# Reshaping a nanobody against a phage gp6-like head-tail connector protein

The target was a phage gp6-like head-tail connector protein from a Candidatus Falkowbacteria bacterium. The site was a largely helical surface, where threonines and a tryptophan lay among charged side chains.

Target sequence: MGTYISQSDVENVFGEDNVLVWSDLDASDSVDATRIATGIATAEEDVENRFRDGDYAIPFSSALSTIKDWCAKLAGLWLYECRPKRDSDTDDEYYAKMREQVDVDIDAYTSGQRRLNLTRADSGSPRAPVVV

The binder was a 120-residue nanobody, starting from: QVQLQESGGGLVQAGGSLRLSCAASGSLSNVIYMGWYRQAPGKQRELVAAIFSNGLIVYANSVKGRFTISRDNAANTVYLQMNSLKPEDTAVYYCNVYKLGPRYRYEQYWGQGTQVTVSS

Predicted structure:
């Protein structure tokens, strides 16, 4: 279980079958909980690193639906990228666009163009005013 | 531009112990995790253990309770203590660094691998 999301959050975005297939390196027909936990932890660290030393306290003060959505998408995309090597898959372009959309959406918040309702990193660090 | 040097592999009897080391050098900013993967003949490379920059540790179920990952941040070195080794642990073990590169692209770096062979 991650800090912000769980396996079910990833499954809600990508479906249980995809999470099973992408995590199952040995073709055991079962999810690999270690692979899923690694993907979740990678995604959560990725998102936190993007916001580190910025406007918000890290760890985030709550698991807003926006934070959870980013983490779930990035975790499932990690599982897809690291999935067992099998015959060609025509979904690569679709998932590349999903990743790009997540990156753009996060950038809107890290740049200050949009705001999260979270505890601020206000421990004496200088910063520009937030633009609303 | 991360260089990884593994050591500590070898031949050991079942029930024995080995300690693997991996020294990292180069551009180590924005590391997500450092860890160990292994690859047995005819199998895909699988995660054994990872230690994340926030201190979270993940183990494969097959090694949980027997293997311990640790990190010396000053030396940029990760260790894998392998106890109660089984023949099923026989594999090439690879050190891995997973980091966030420019424009949020993930970068992975691998060591050359060290053979661990567990005889019955």
């Amino acid at each position: 279980m991650g800090t912000y999301i769980s396996q079910s959050d990833v499954e809600n975005v990508f479906g249980e079958d995809n999470v099973l297939v992408w995590s199952d390196l040995d073709a055991s027909d079962s999810v690999d909980a270690t692979r899923i936990a690694t993907g979740i932890a990678t995604a959560e660290e990725d998102v936190e690193n993007r916001f580190r030393d910025g406007d918000y306290a890290i760890p985030f003060s709550s698991a807003l639906s926006t934070i959870k959505d980013w983490c779930a998408k990035l975790a499932g995309l990690w599982l897809y990228e690291c999935r067992p090597k099998r015959d060609s898959d025509t979904d690569d372009e679709y998932y590349a666009k999903m990743r790009e959309q997540v990156d753009v959406d996060i950038d809107a918040y890290t740049s200050g163009q949009r705001r999260l309702n979270l505890t601020r990193a206000d421990s004496g660090s200088p910063r520009a005013p937030v633009v609303v | 531009q991360v260089q990884l040097q593994e050591s500590g592999g070898g031949l050991v009897q079942a029930g024995g112990s080995l300690r693997l080391s991996c020294a990292a050098s180069g551009s180590l900013s924005n590391v997500i995790y450092m860890g160990w993967y292994r690859q047995a003949p005819g199998k895909q490379r699988e995660l054994v253990a990872a230690i994340f920059s926030n201190g979270l540790i993940v183990y494969a179920n097959s090694v949980k309770g027997r293997f311990t990952i640790s990190r010396d941040n000053a030396a940029n070195t990760v260790y894998l203590q392998m106890n109660s080794l089984k023949p099923e642990d026989t594999a090439v073990y690879y050190c891995n660094v997973y980091k966030l590169g420019p424009r949020y692209r993930y970068e992975q770096y691998w060591g050359q691998g060290t053979q661990v062979t567990v005889s019955s």

All structures and outcomes here came from computation, and none was measured experimentally. Residues are numbered sequentially along each chain, not by an antibody scheme.

At the start, the binder's Ile32 and Phe52 lay against target Thr42. From CDR3, Tyr98 hydrogen-bonded to target Trp78, Tyr104 to Asp107 and Tyr106 to Asp46. Each mutant was made from, and compared with, the best design so far, the incumbent.

## Mutant 1: I32N, Y33N and N54Y

Combining I32N and Y33N in CDR1 with N54Y in CDR2 had a strongly negative predicted effect. Ile32 had rested on target Thr42 and Glu45, while Tyr33 and Asn54 only grazed the surface. The mutant could not be placed reliably. Trading two larger side chains for polar asparagines may have cost packing, though N54Y could also have been responsible.

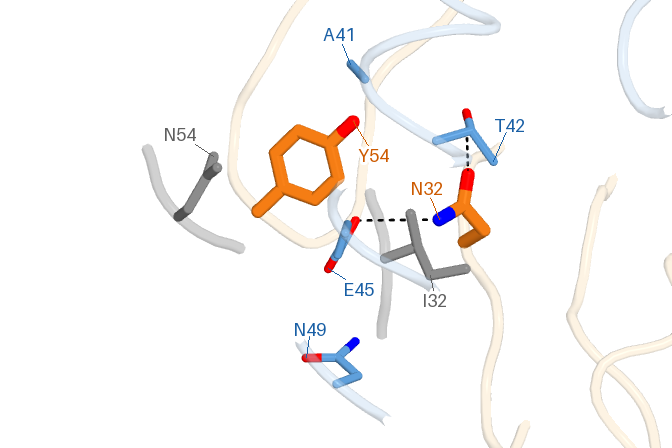
I32N and N54Y, with old side chains in gray, new ones in orange, and target Ala41, Thr42, Glu45 and Asn49 in blue. In every panel, a dashed line is a polar contact in that particular model; the text counts only contacts that most of the models share.

## Mutant 2: Y104G

With Y104G alone, in CDR3, the nanobody was expected to be a weaker binder. The tyrosine had lain against target Arg50, Asp103 and Asp107, hydrogen-bonding to the last, while its backbone bonded to Arg99. No dependable pose remained, suggesting that the side chain helped anchor this incumbent.

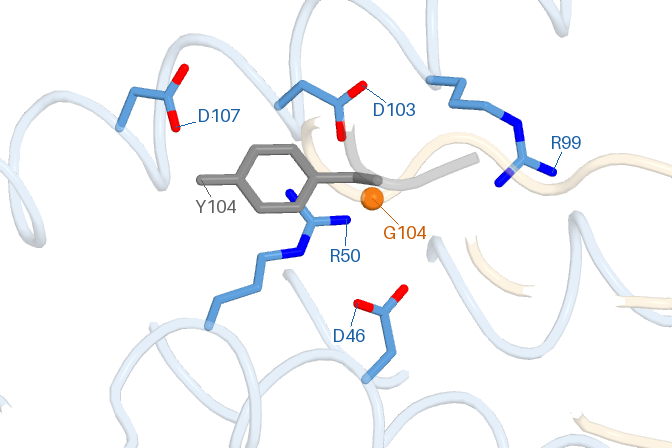
Y104G among target Asp46, Arg50, Arg99, Asp103 and Asp107.

## Mutant 3: L28I and Q108E

The predicted effect of L28I in CDR1 with Q108E in CDR3 was negative. Neither original residue had touched the target consistently, and the mutant's placement was uncertain, so the contacts offered no explanation.

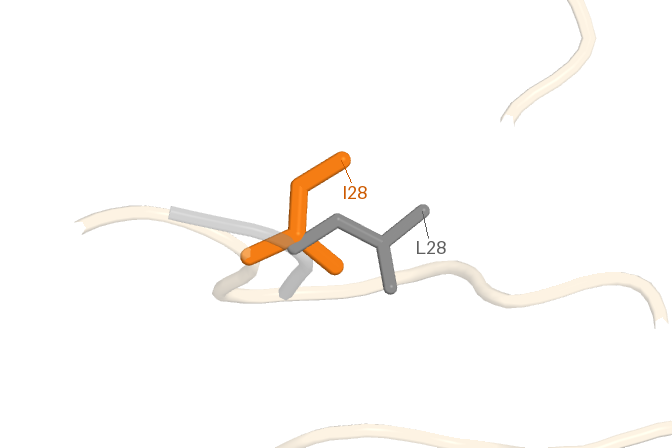
L28I, with no target residue near enough to draw.

## Mutant 4: I32N and Y104H

I32N in CDR1 and Y104H in CDR3 were expected to make a much weaker binder. They altered two separate patches, Ile32 on target Thr42 and Glu45, and Tyr104 on target Arg50, Asp103 and Asp107. No convincing complex emerged, perhaps because both patches lost nonpolar surface at once.

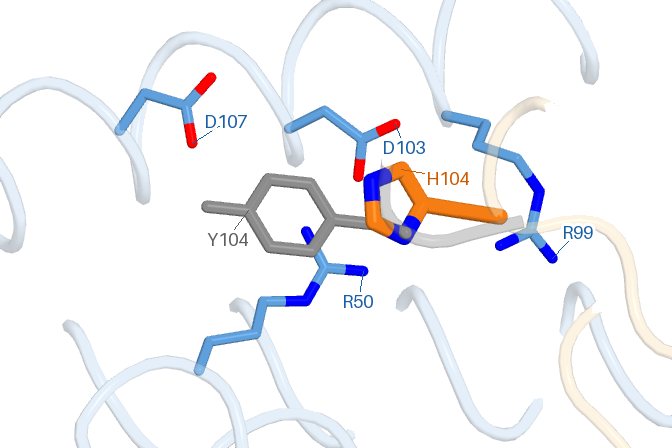
Y104H beside target Arg50, Arg99, Asp103 and Asp107.

## Mutant 5: N54Y and Y59N

For the CDR2 pair N54Y and Y59N, the predicted effect was negative. Asn54 had brushed target Glu45, and Tyr59 had made a backbone hydrogen bond with target Thr34. Such a bond need not depend on the side chain, so bulk at 54 was a plausible cause, but there was no trustworthy pose to check.

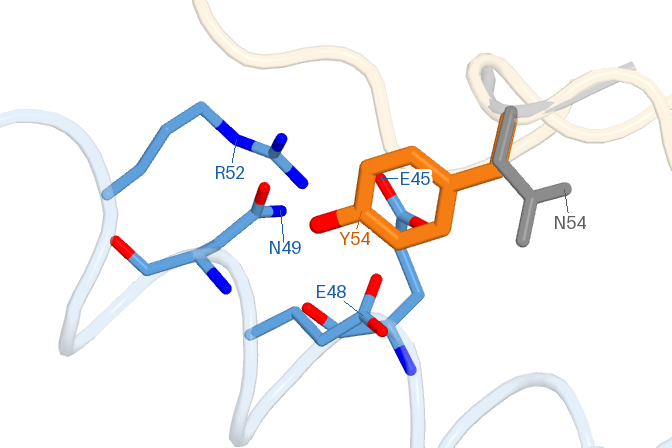
N54Y laid onto the incumbent's pose, near target Glu45, Glu48, Asn49 and Arg52.

## Mutant 6: Y33F, L100F and Y104E

A weaker binder was expected from Y33F in CDR1 with L100F and Y104E in CDR3. Tyr33 and Leu100 had made only glancing contacts, whereas Tyr104 had packed against target Asp103 and Asp107. Those acids might repel a glutamate, although the pose was unresolved and the three mutations could not be separated.

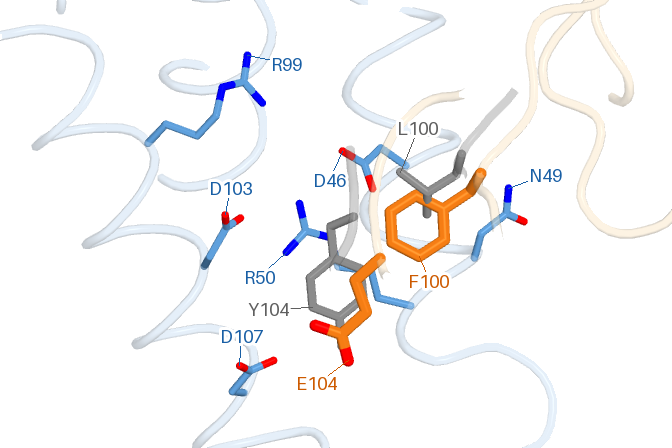
Y104E and L100F near target Asp46, Arg50, Arg99, Asp103 and Asp107.

## Mutant 7: V31I and Y98V

V31I in CDR1 with Y98V in CDR3 had a strongly positive predicted effect, and this mutant became the incumbent. Position 31 lost its faint contacts with target Glu45 and Asn49. Tyr98 had packed against target Thr42 and Trp78 and hydrogen-bonded to the latter, yet Val98 only just reached Trp78.

The gains came elsewhere. Binder Tyr33 settled onto target Thr38 and Trp78, and framework Tyr37 hydrogen-bonded to target Arg35, although Tyr104 lost its bond to target Asp107. The smaller valine may have let its neighbours move closer, but its contribution was not isolated from V31I.

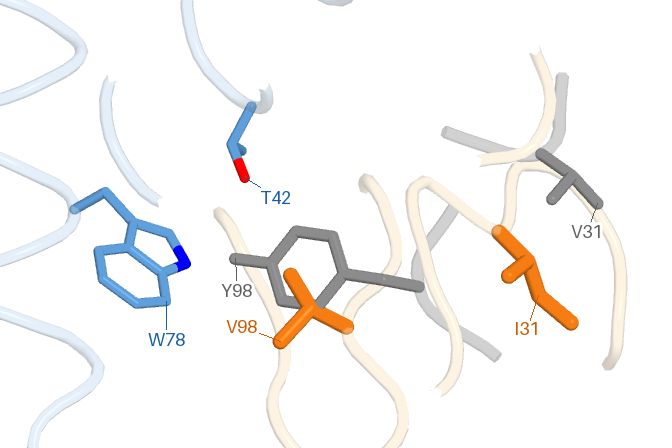
Y98V and V31I, with target Thr42 and Trp78.

## Mutant 8: Y33W and V58L

The mutant carrying Y33W in CDR1 and V58L in CDR2 was expected to be a far weaker binder. Tyr33 had been lying on target Thr38 and Trp78, with a hydrogen bond to the latter, and Val58 on target Thr34. No reliable pose survived. Tryptophan lacks the hydroxyl and may have been too large for that space.

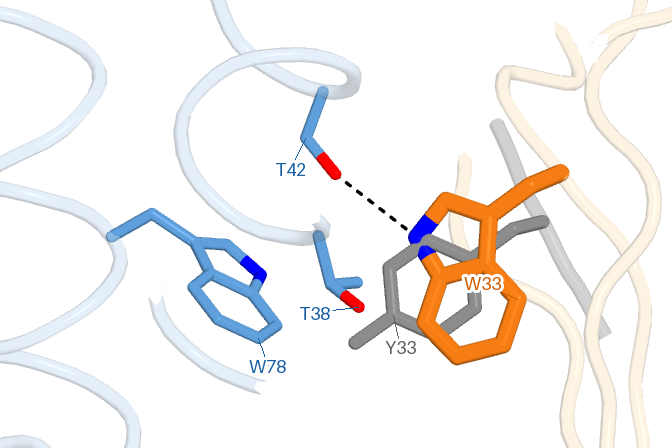
Y33W beside target Thr38, Thr42 and Trp78.

## Mutant 9: Q108E

On its own, Q108E in CDR3 had a positive predicted effect and was carried forward. Glu108 kept the glutamine's contact with target Cys82 and added a salt bridge to Arg35, the likely source of the gain. The pose also shifted. Framework Tyr37 and Gln44 reached target loop residues Leu25 and Ser28, respectively, while binder Leu47 came off target Arg35 and Thr38, and binder Phe52 also left Thr38. The opposite result in mutant 3 could have reflected either L28I or the earlier background.

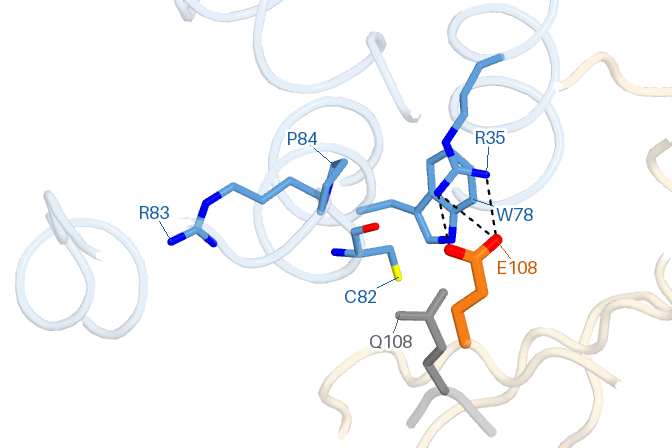
Q108E near target Arg35, Trp78, Cys82, Arg83 and Pro84.

## Mutant 10: N54F

The predicted effect of N54F, in CDR2, was strongly negative. Asn54 had by now been packing against target Glu45 and making a backbone hydrogen bond with it. With phenylalanine the nanobody found no clear placement, probably because a large nonpolar ring suited this charged stretch of helix poorly.

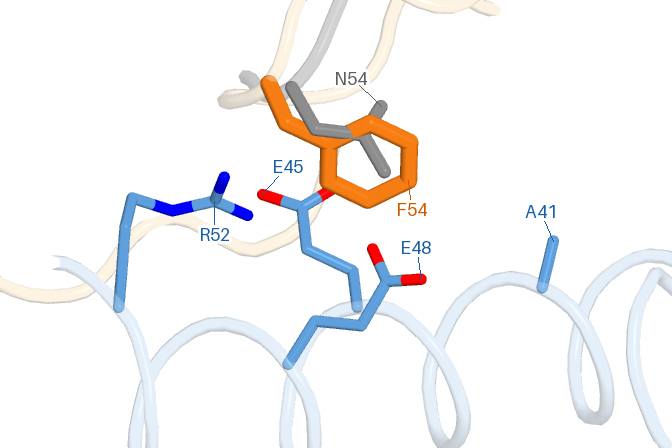
N54F laid onto the incumbent's pose, beside target Ala41, Glu45, Glu48 and Arg52.

## Mutant 11: Y106H

Y106H in CDR3 was expected to give a much weaker binder. Tyr106 had spanned target Thr42, Asp46, Trp78 and Arg99, with a hydrogen bond to Asp46 and a backbone bond to Glu81. Histidine kept only the Asp46 bond, in a different pose. Apparently that polar link was insufficient without the larger ring's packing.

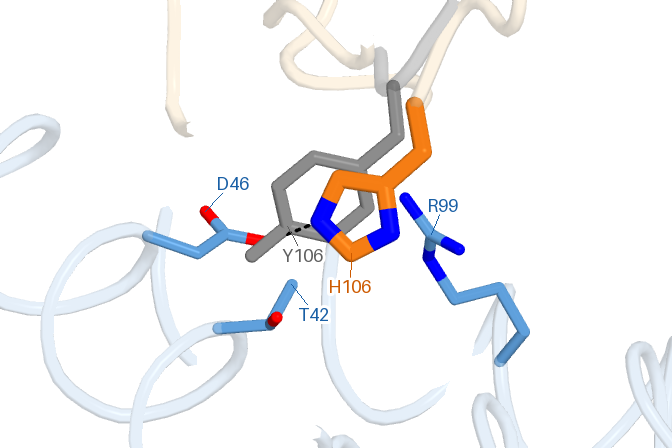
Y106H with the old binder laid onto the new pose, near target Thr42, Asp46 and Arg99.

## Mutant 12: F52Y and E108L

Together, F52Y in CDR2 and E108L in CDR3 had a large negative predicted effect. Phe52 had covered target Ala41, Thr42 and Glu45, and Glu108 had paired with target Arg35. The new complex was poorly defined. Leucine cannot form that salt bridge, which probably mattered, though the added hydroxyl at 52 may have contributed.

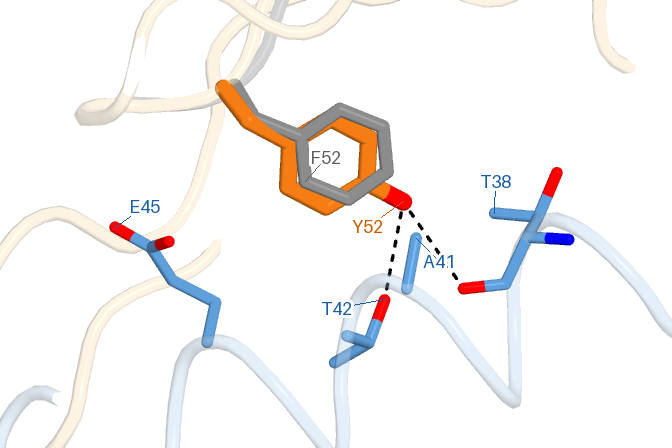
F52Y beside target Thr38, Ala41, Thr42 and Glu45.

## Mutant 13: V98Y and Y104G

A far weaker binder was expected from the CDR3 mutations V98Y and Y104G. Val98 had been resting on target Trp78, while Tyr104 retained only its backbone bond to target Arg99. The mutant had no credible pose. With little side-chain contact left to lose at 104, renewed crowding at 98 seemed the likelier cause.

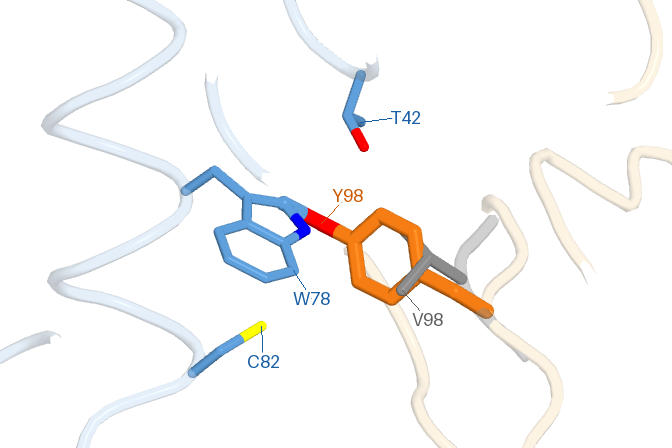
V98Y near target Thr42, Trp78 and Cys82.

## Mutant 14: V58I and Y104G

Pairing V58I in CDR2 with Y104G in CDR3 had a positive predicted effect, giving a new incumbent. Val58 no longer had a consistent contact, whereas Ile58 lightly touched target Thr38 and Ala41. Gly104 preserved the backbone bond to target Arg99, and binder Arg105 gained contact with target Glu81. Unlike in mutant 2, the tyrosine had already lost its side-chain contacts, which may explain why its removal was tolerated.

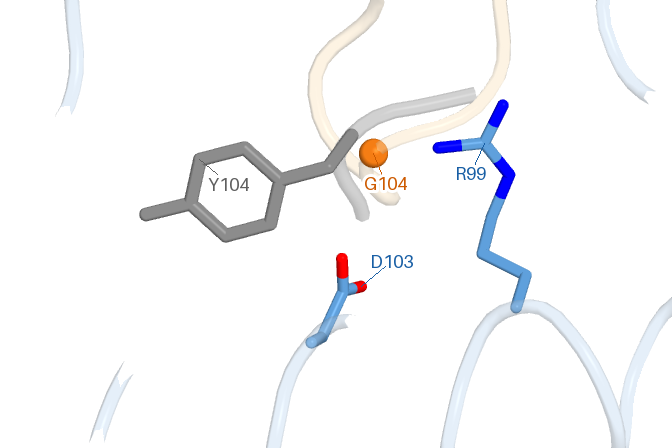
Y104G beside target Arg99 and Asp103.

## Mutant 15: S29F, L100I and G104R

With S29F in CDR1 and L100I and G104R in CDR3, the nanobody was expected to be a stronger binder, and all three were kept. Position 29 still made no lasting contact, and Ile100 grazed target Asp46 where leucine had also grazed Arg99. Arg104 retained the backbone bond to target Arg99 and added packing against Arg50 and Asp103. That packing may have outweighed the like charge of Arg50, though no mutant isolated it.

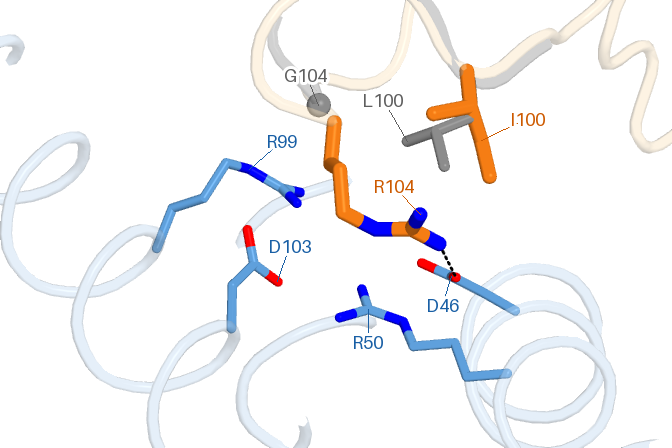
G104R and L100I among target Asp46, Arg50, Arg99 and Asp103.

## Mutant 16: R104K and E108D

R104K and E108D, both in CDR3, had a negative predicted effect. Lys104 gained a salt bridge to target Asp107 but stopped packing against Arg50 while staying near its positive charge. Asp108 kept the contacts with target Arg35 and Cys82. Lost packing or the shorter acid may have been costly, but the contacts did not settle it.

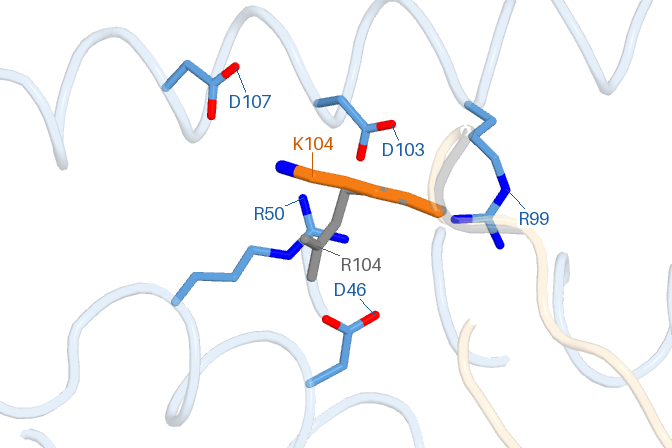
R104K among target Asp46, Arg50, Arg99, Asp103 and Asp107.

## Mutant 17: F52Y and R104H

F52Y in CDR2 with R104H in CDR3 was expected to yield a weaker binder. Tyr52 stayed on target Ala41 and Thr42, adding contact with Glu45 and a hydrogen bond to the Thr38 backbone. His104 held on to target Arg99 and Asp103 but lost Arg50. As with lysine, that loss may have mattered, or the new hydroxyl may not have repaid the cost of leaving water.

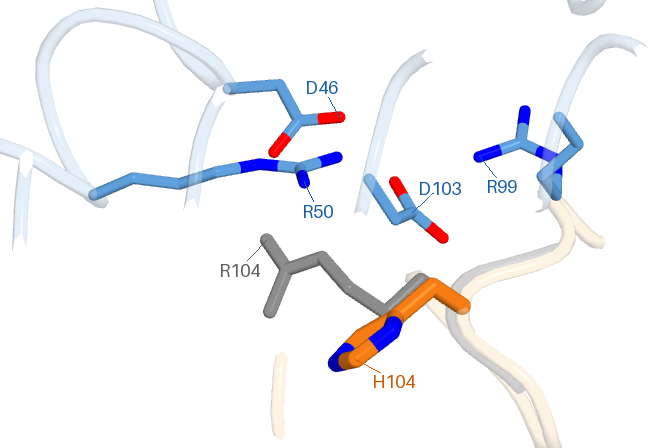
R104H near target Asp46, Arg50, Arg99 and Asp103.

## Mutant 18: N54F

Made on this later incumbent, N54F in CDR2 had a strongly negative predicted effect. Asn54 had still been packed and backbone-bonded against target Glu45, and the mutant again lacked a dependable pose. This supported the inference that an aromatic ring fitted badly there.

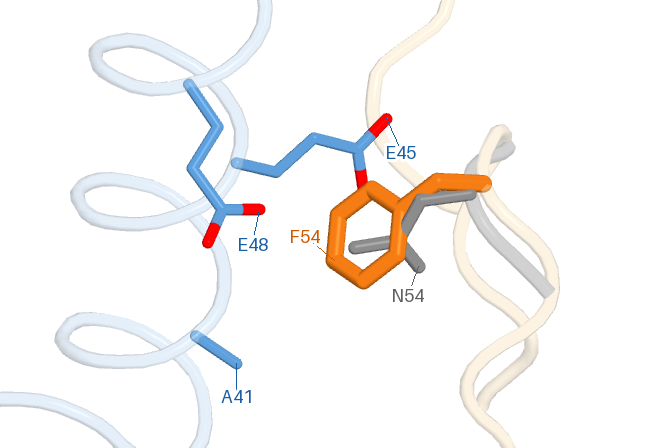
N54F laid onto the incumbent's pose, near target Ala41, Glu45 and Glu48.

## The resulting design and what the target wants

Mutant 15 was the best overall and was expected to be a much stronger binder than the starting nanobody. It carried S29F, V31I, V58I, Y98V, L100I, Y104R and Q108E, and its interface was predicted with confidence.

Final sequence: QVQLQESGGGLVQAGGSLRLSCAASGSLFNIIYMGWYRQAPGKQRELVAAIFSNGLIIYANSVKGRFTISRDNAANTVYLQMNSLKPEDTAVYYCNVVKIGPRRRYEEYWGQGTQVTVSS

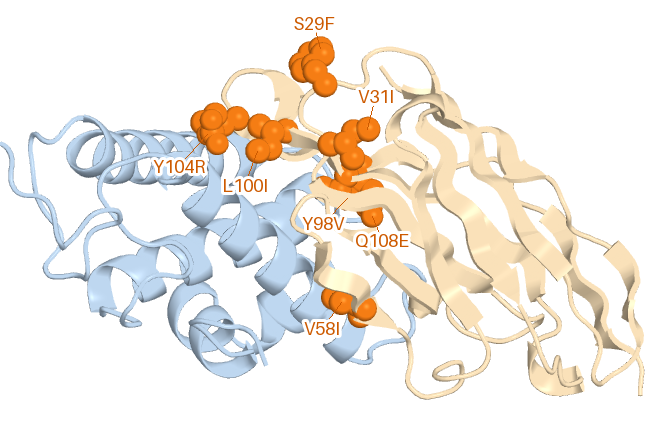
The whole final complex, with the target in pale blue, the binder in pale orange and side chains that differ from the start as orange spheres.

The predictions favored an aromatic and aliphatic core over target Thr38, Ala41, Thr42 and Trp78, supplied by binder Ile32, Tyr33, Phe52, a compact Val98 and Tyr106, which also hydrogen-bonded to target Asp46. Around it they favored polar partners: Glu108 for target Arg35, and Ser53 and Asn54 for target Glu45. Position 104 depended on context, keeping its backbone bond to target Arg99 with several side chains, while the best design used a long arginine that also packed against Arg50 and Asp103. The framework took part too, with Tyr37, Gln39, Gln44, Arg45 and Trp110 meeting the target loop from Leu25 to Ser30.

The predictions most clearly disfavored phenylalanine at binder position 54, histidine at 106, and removing the side chain at 104 while it was still engaged. Less certainly, because these came in combinations, they argued against asparagine at 32, tryptophan at 33, tyrosine at 52 or 98, and leucine or aspartate at 108.